The target is bacterial small ribosomal subunit protein bS6.

Target sequence: MRPYELMVLIHPDTEEVKAQVDEISEVIKGLGGEFLKADIWGKRRLAYPVNKQIEGYYALLDFNLEPSKVSEIDRLLKLRDRVLRHLIVRLDEE

Starting nanobody, numbered sequentially along the chain: QVQLVESGGGLVQVGGSLRLSCVVSGSVSILAAIGWYRQAPGKRREMVADIFVFGDTDYAGSVKGRFTISRDNAKKTSYLQMNNVKPEDTGVYYCRLRGSREYWGQGTQVTVSS

Predicted structure:
């Protein structure tokens, strides 16, 4: 397994942002990953609209996962209605 | 080992301009928020500007319209463009990276002279 960090932008009308983050952590675990922590940074006004939203919640997740499973995380996050955008970075790459 | 190295500080005349740089190195993501803070002698460290990975920014009211924060993700670098500087902008400017952990640079001195 290798260390990853995920930033998600969550829909501003989400009533329970932590619940959405917890569901994402379960997706990671379901792929054999090790969820380490999440940090919810709160709602922010965006520099430009994303899916017609001008605001969103930032959440940062740290986890370990097999590199071969990262494309599946990417795919599953794209299917989630409350996830407006995400970025995944491998922490031990140059 | 993560390092944040600020540069570009120095002496600048009132009304002048200065550009600060913060280079991030080590095994750390660029998904973190990058910010600039400053501390004048005898004062608390205060936020100057923050920039988030999707490009949104925050500025302290005292610098809004005069300072611009930016980031170059390919170079893992943040810039603070300081325009129309005032004596109250004098202080040590620190770069801050906030992600899974918090990192601070060593600071760079900015001195505004009349």
């Amino acid at each position: 397994m290798r260390p990853y960090e995920l930033m998600v932008l969550i829909h501003p009308d989400t009533e329970e942002v932590k619940a959405q983050v917890d569901e994402i952590s379960e997706v990671i675990k379901g792929l054999g990953g090790e969820f380490l922590k999440a940090d919810i940074w709160g709602k922010r006004r965006l520099a430009y609209p994303v899916n017609k939203q001008i605001e969103g919640y930032y959440a940062l997740l740290d986890f370990n996962l097999e590199p071969s499973k990262v494309s599946e995380i990417d795919r599953l996050l794209k299917l989630r209605d409350r996830v407006l955008r995400h970025l995944i970075v491998r922490l031990d790459e140059e | 080992q993560v390092q944040l190295v600020e540069s570009g500080g120095g002496l600048v005349q009132v009304g002048g301009s200065l550009r600060l740089s913060c280079v991030v190195s080590g095994s750390v993501s660029i998904l973190a928020a990058i910010g600039w803070y400053r501390q004048a002698p005898g004062k608390r460290r205060e936020m100057v500007a923050d920039i988030f990975v999707f490009g949104d920014t925050d500025y302290a009211g005292s610098v809004k319209g005069r300072f611009t924060i930016s980031r170059d993700n390919a170079k893992k670098t943040s810039y603070l463009q300081m325009n129309n500087v005032k004596p109250e902008d004098t202080g040590v400017y620190y770069c801050r990276l906030r992600g899974s952990r918090e990192y601070w640079g060593q600071g760079t001195q900015v001195t505004v002279s009349s």

All structures and binding effects here are computed predictions, so experiments might show something different.

The binder's Ser27 only grazes target Leu91 and Asp92. Is swapping Ser27 to Lys a gain or a loss for binding? The prediction is a wash. Lysine rests against Asp92 without apparent benefit, so the starting design remains the baseline.

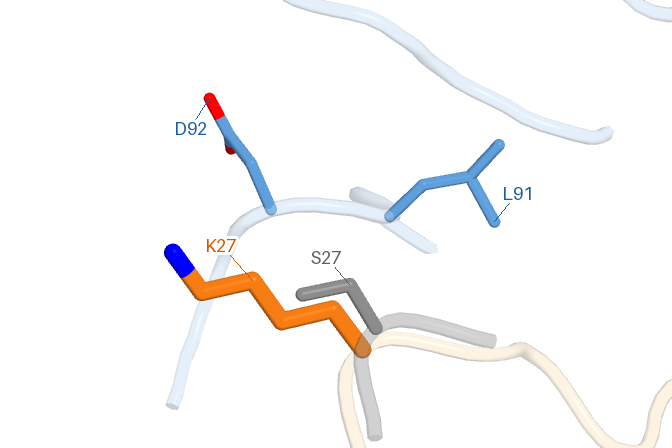
Ser27 to Lys, with the old side chain gray, the new one orange, and target Leu91 and Asp92 blue. Dashes in these pictures mark polar contacts in a single prediction; the text counts only contacts that most of the models share.

In the binder's CDR2 loop, Phe54 lies against target Met7, Leu9, Tyr58, Arg85 and Leu87. Is Phe54 to Trp likely to make the binder stickier? Yes, it is predicted to be stickier, and this mutant becomes the baseline. Tryptophan trades Leu87 for target Val8 and His86, and its larger ring probably covers these strands more fully.

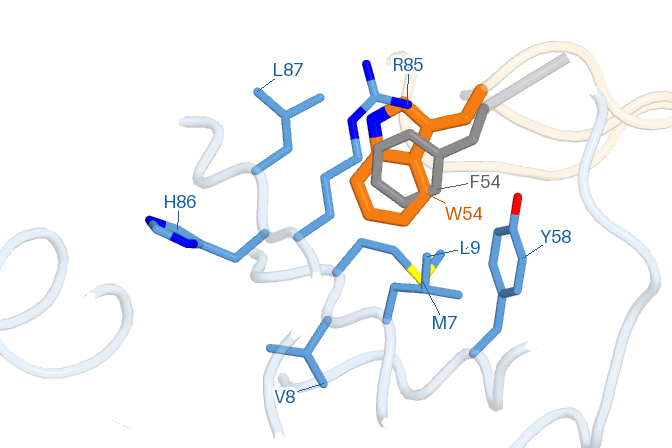
Phe54 to Trp, with target Met7, Val8, Leu9, Tyr58 and His86.

Next door, the binder's Val53 brushes target Met7, Tyr58 and Leu87. How is binding affected by Val53 to Leu? Hardly at all, as modelled. Leucine settles against Met7 and Leu87, but binder Leu31 loses contacts as Ile30 gains them, so the changes may cancel. Valine stays.

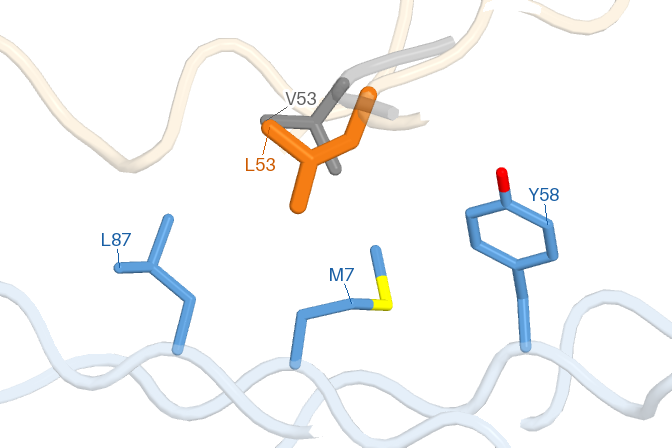
Val53 to Leu, with target Met7, Tyr58 and Leu87.

The binder's Phe52 sits against target Trp41, Arg44 and Tyr58. Is the Phe52 to Gly mutant a stronger or weaker binder than the baseline? It is predicted to be weaker. Glycine only skims Arg44, whose salt bridge shifts from binder Asp58 to Asp50. Removing the side chain probably leaves this patch poorly filled.

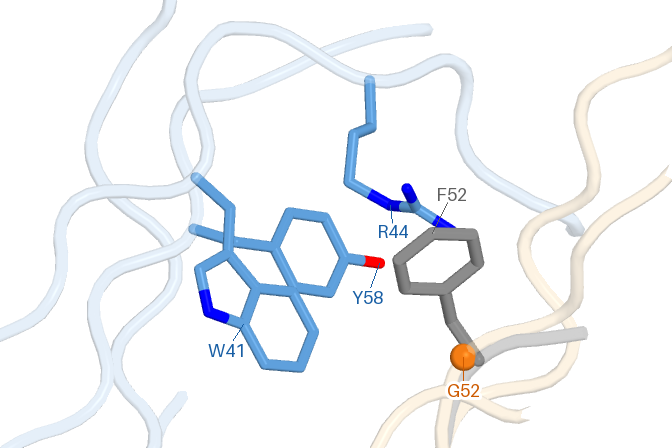
Phe52 to Gly, with target Trp41, Arg44 and Tyr58.

The binder's Asp58 forms a salt bridge with target Arg44. Would you call Asp58 to Tyr a gain or a loss? The computed result is a large loss. Tyrosine leans on Arg44 and hydrogen-bonds to the backbone of target Arg45, but these contacts apparently cannot replace the charge pairing.

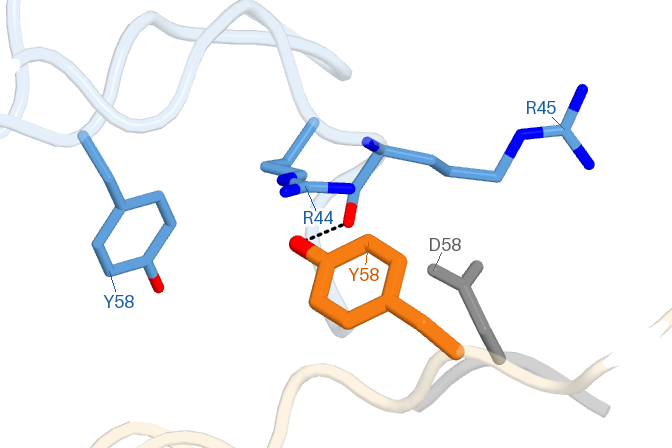
Asp58 to Tyr, with target Arg44, Arg45 and Tyr58.

The binder's Trp54 covers target Met7, Val8, Leu9, Tyr58, Arg85 and His86. Should Trp54 to Ile make the binder stickier? No, it is predicted to be far less sticky. No reliable bound arrangement emerges, so the new contacts are unknown. A small branched side chain may be unable to stand in for the broad ring.

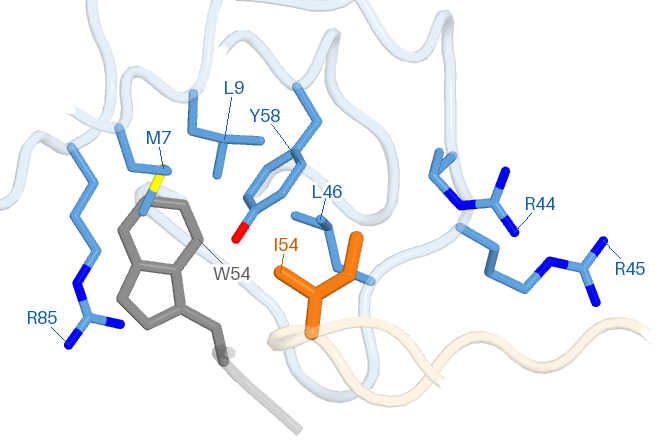
Trp54 to Ile, with target Met7, Leu9, Tyr58 and Arg85.

In the binder's CDR1, Ala32 makes no lasting contact with the target. What does Ala32 to Leu do to binding? It improves predicted binding, and the swap joins Trp54 in the baseline. Leucine reaches target Glu5 and Met7, plausibly filling unused space. Binder Ile30 and Val53 also settle onto target Leu87, while binder Ser29 and Leu31 let go of Glu5.

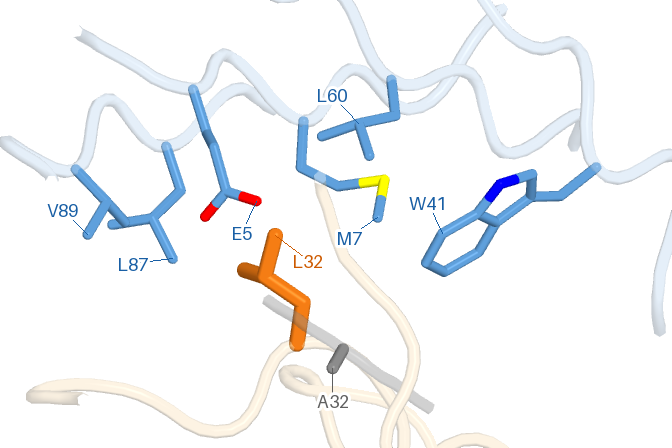
Ala32 to Leu, with target Glu5, Met7, Trp41 and Leu60.

In CDR3, the binder's Ser100 now hydrogen-bonds to target Glu5 and Asp62. Does the Ser100 to Asp mutant bind more strongly or more weakly than the baseline? Far more weakly, by prediction. The swap puts a negative charge close to Glu5, making repulsion the likely cause.

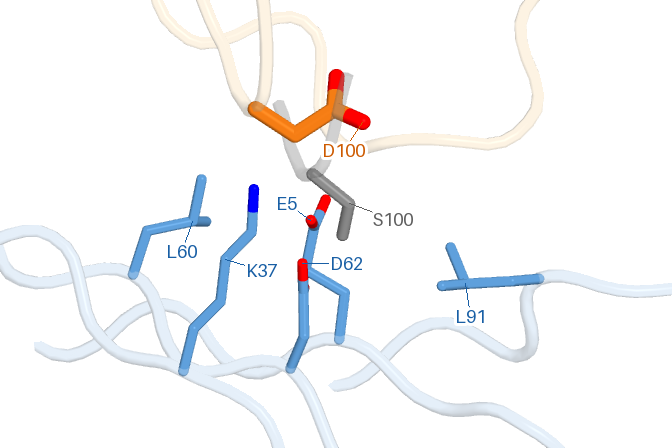
Ser100 to Asp, with target Glu5, Lys37 and Asp62.

In this baseline, the binder's Trp54 touches target Leu87 as well as its earlier partners. Is Trp54 to Ser a gain or a loss? It is a large predicted loss. The binder cannot be placed with confidence, and a small polar side chain presumably leaves the greasy surface around target Met7 and Leu9 uncovered.

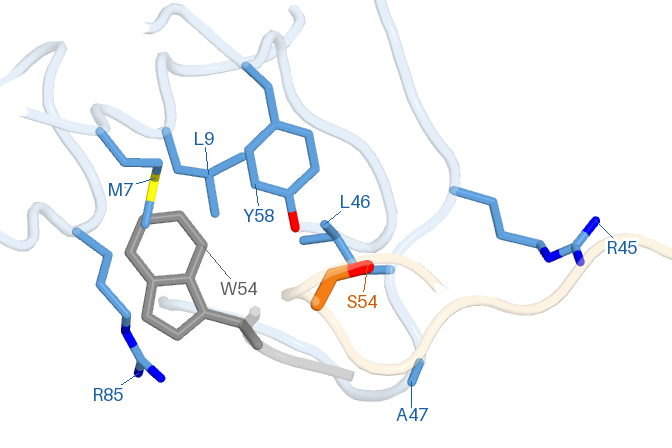
Trp54 to Ser, with target Met7, Leu9, Tyr58 and Arg85.

The binder's Trp54 spans the target strands carrying Met7 and Leu87. Is Trp54 to Tyr likely to make the binder stickier? No, the mutant is modelled as far less sticky. Tyrosine keeps target Leu9, Tyr58 and Arg85 but loses Met7, Val8, His86 and Leu87. An aromatic ring alone seems insufficient, and the hydroxyl may sit badly on this largely nonpolar patch.

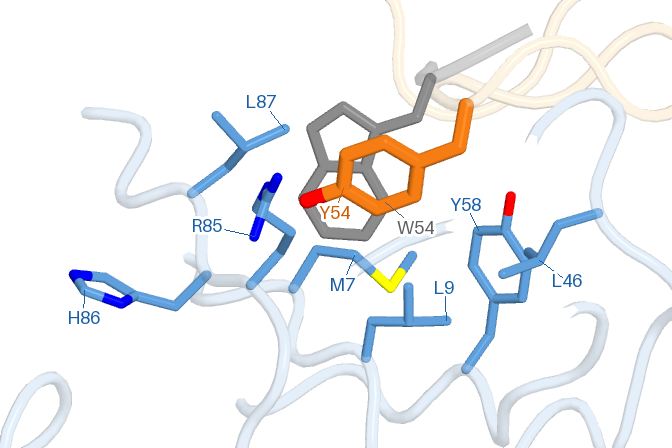
Trp54 to Tyr, with target Met7, Leu9, Tyr58, Arg85 and Leu87.

The binder's Ser100 offers its hydroxyl to target Glu5 and Asp62. How is binding affected by Ser100 to Asn? Negatively, in the prediction. Asparagine makes backbone hydrogen bonds to target Glu5 and Lys37 but merely rests against Asp62. Even without added charge, losing serine's side-chain hydrogen bonds appears costly.

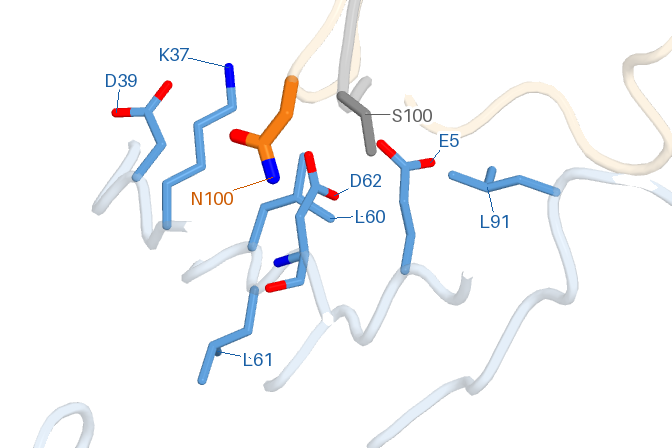
Ser100 to Asn, with target Glu5, Lys37 and Asp62.

The binder's Gly99 lightly touches target Glu5, Trp41 and Leu60. Is the Gly99 to Pro mutant stronger or weaker than the baseline? Its computed binding is far weaker. Proline presses against Glu5 and Leu60, but binder Ala33 loses target Trp41 and binder Trp54 loses target Val8. The rigid ring may bend the loop and shift the binder's seating.

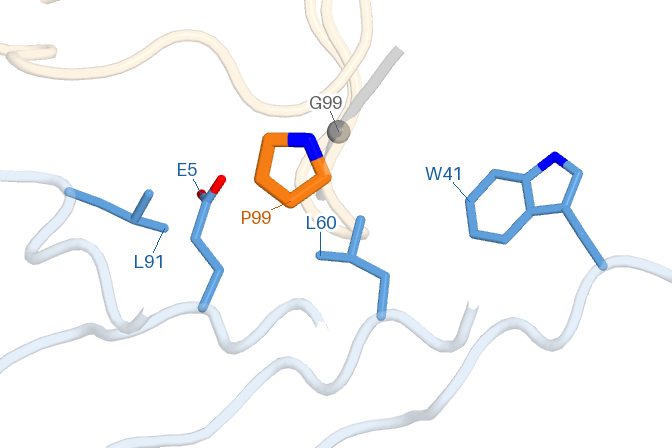
Gly99 to Pro, with target Glu5, Trp41 and Leu60.

The ring of binder Phe52 meets target Trp41, Arg44 and Tyr58. In your view, is Phe52 to Leu a gain or a loss? Neither, as predicted, so phenylalanine stays. Leucine keeps the same partners, suggesting that hydrophobic bulk is enough here. Binder Asp58 loses its salt bridge to Arg44, but binder Asp50 takes over, which may compensate.

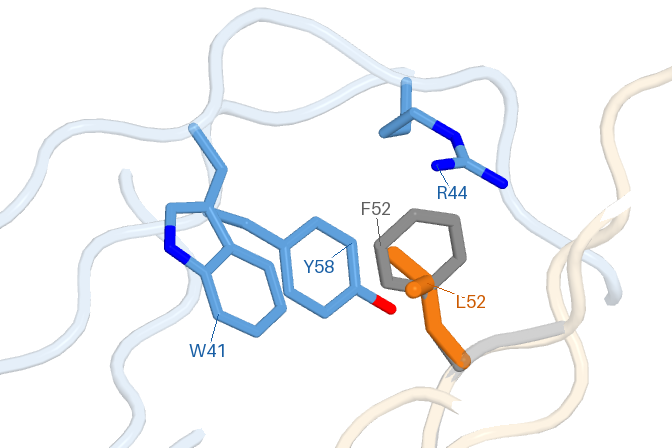
Phe52 to Leu, with target Trp41, Arg44 and Tyr58.

The binder's Ile30 nestles against target Leu87 and Val89. Would Ile30 to Pro make the binder stickier? No, it is expected to be far less sticky. Proline keeps only Leu87, and binder Leu32 loses target Glu5. Reduced hydrophobic contact and a constrained backbone may both contribute.

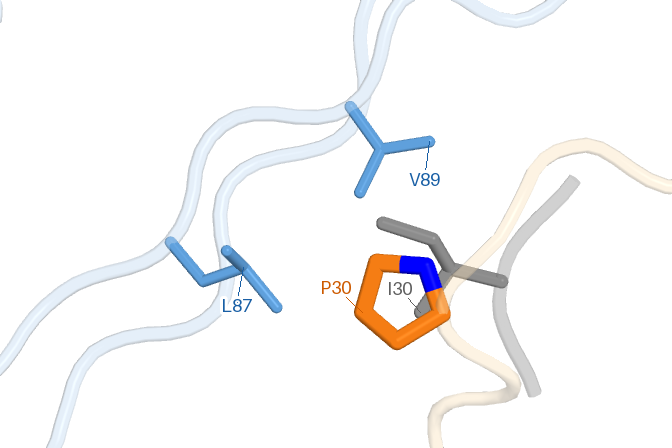
Ile30 to Pro, with target Leu87 and Val89.

The binder's Leu32 contacts target Glu5 and Met7. How does binding respond to Leu32 to Tyr? Predicted binding barely moves, and leucine stays. Tyrosine keeps both partners, hydrogen-bonds to Glu5 and reaches target Trp41 and Leu60. Losses elsewhere may offset this: binder Val53 leaves target Leu87, and binder Ser100 loses its backbone bond to Glu5.

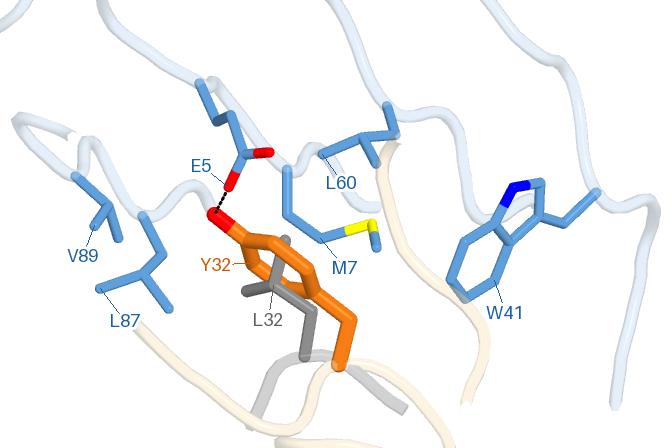
Leu32 to Tyr, with target Glu5, Met7, Trp41 and Leu60.

The binder's Trp54 lies across target Met7 through Leu9, Tyr58, and Arg85 through Leu87. With Leu32 in the binder, is the Trp54 to Phe mutant stronger or weaker than the baseline? Weaker, as modelled. Phenylalanine retains most partners and adds a backbone hydrogen bond to Tyr58, but misses target Val8. Tryptophan's greater reach again seems to matter.

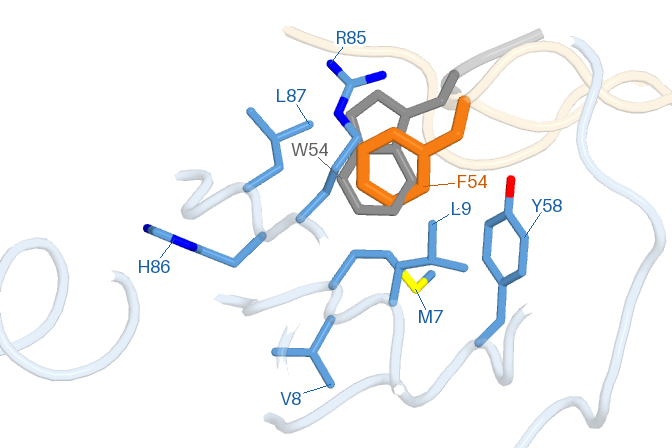
Trp54 to Phe, with target Met7, Val8, Leu9 and Tyr58.

The binder's Ile30 bridges target Leu87 and Val89. Is Ile30 to Ala a gain or a loss for binding? It is a predicted loss. Alanine scarcely reaches either residue, which suggests that this hydrophobic pair needs a longer side chain opposite it.

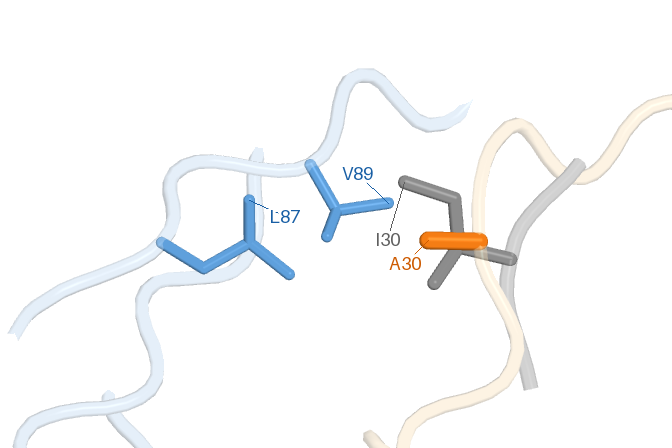
Ile30 to Ala, with target Leu87 and Val89.

The best design overall carries Phe54 to Trp and Ala32 to Leu. It is predicted to bind far better than the starting nanobody, with a confidently modelled interface.

Final sequence: QVQLVESGGGLVQVGGSLRLSCVVSGSVSILLAIGWYRQAPGKRREMVADIFVWGDTDYAGSVKGRFTISRDNAKKTSYLQMNNVKPEDTGVYYCRLRGSREYWGQGTQVTVSS

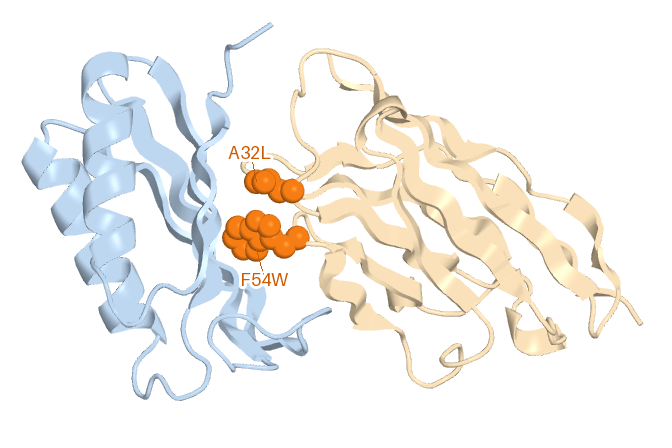
The final complex, with the target pale blue, the binder pale orange, and binder Leu32 and Trp54 as orange spheres.

Against this target, the predictions favor broad hydrophobic coverage of the exposed strands. Binder position 54 does best with tryptophan, spread over target Met7, Val8, Leu9 and their neighbors. Position 30 favors isoleucine against target Leu87 and Val89. Position 32 benefits from reaching target Glu5 and Met7, with leucine or tyrosine, while position 52 needs bulk such as phenylalanine or leucine against target Trp41, Arg44 and Tyr58.

Around that core, the predictions favor an acidic partner for target Arg44, supplied by binder Asp58, and a small, neutral hydrogen-bond donor, binder Ser100, for target Glu5 and Asp62. They argue against smaller residues at binder position 54, stripping the bulk from 30 or 52, proline at 30 or 99, tyrosine at 58, and asparagine or especially aspartate at 100.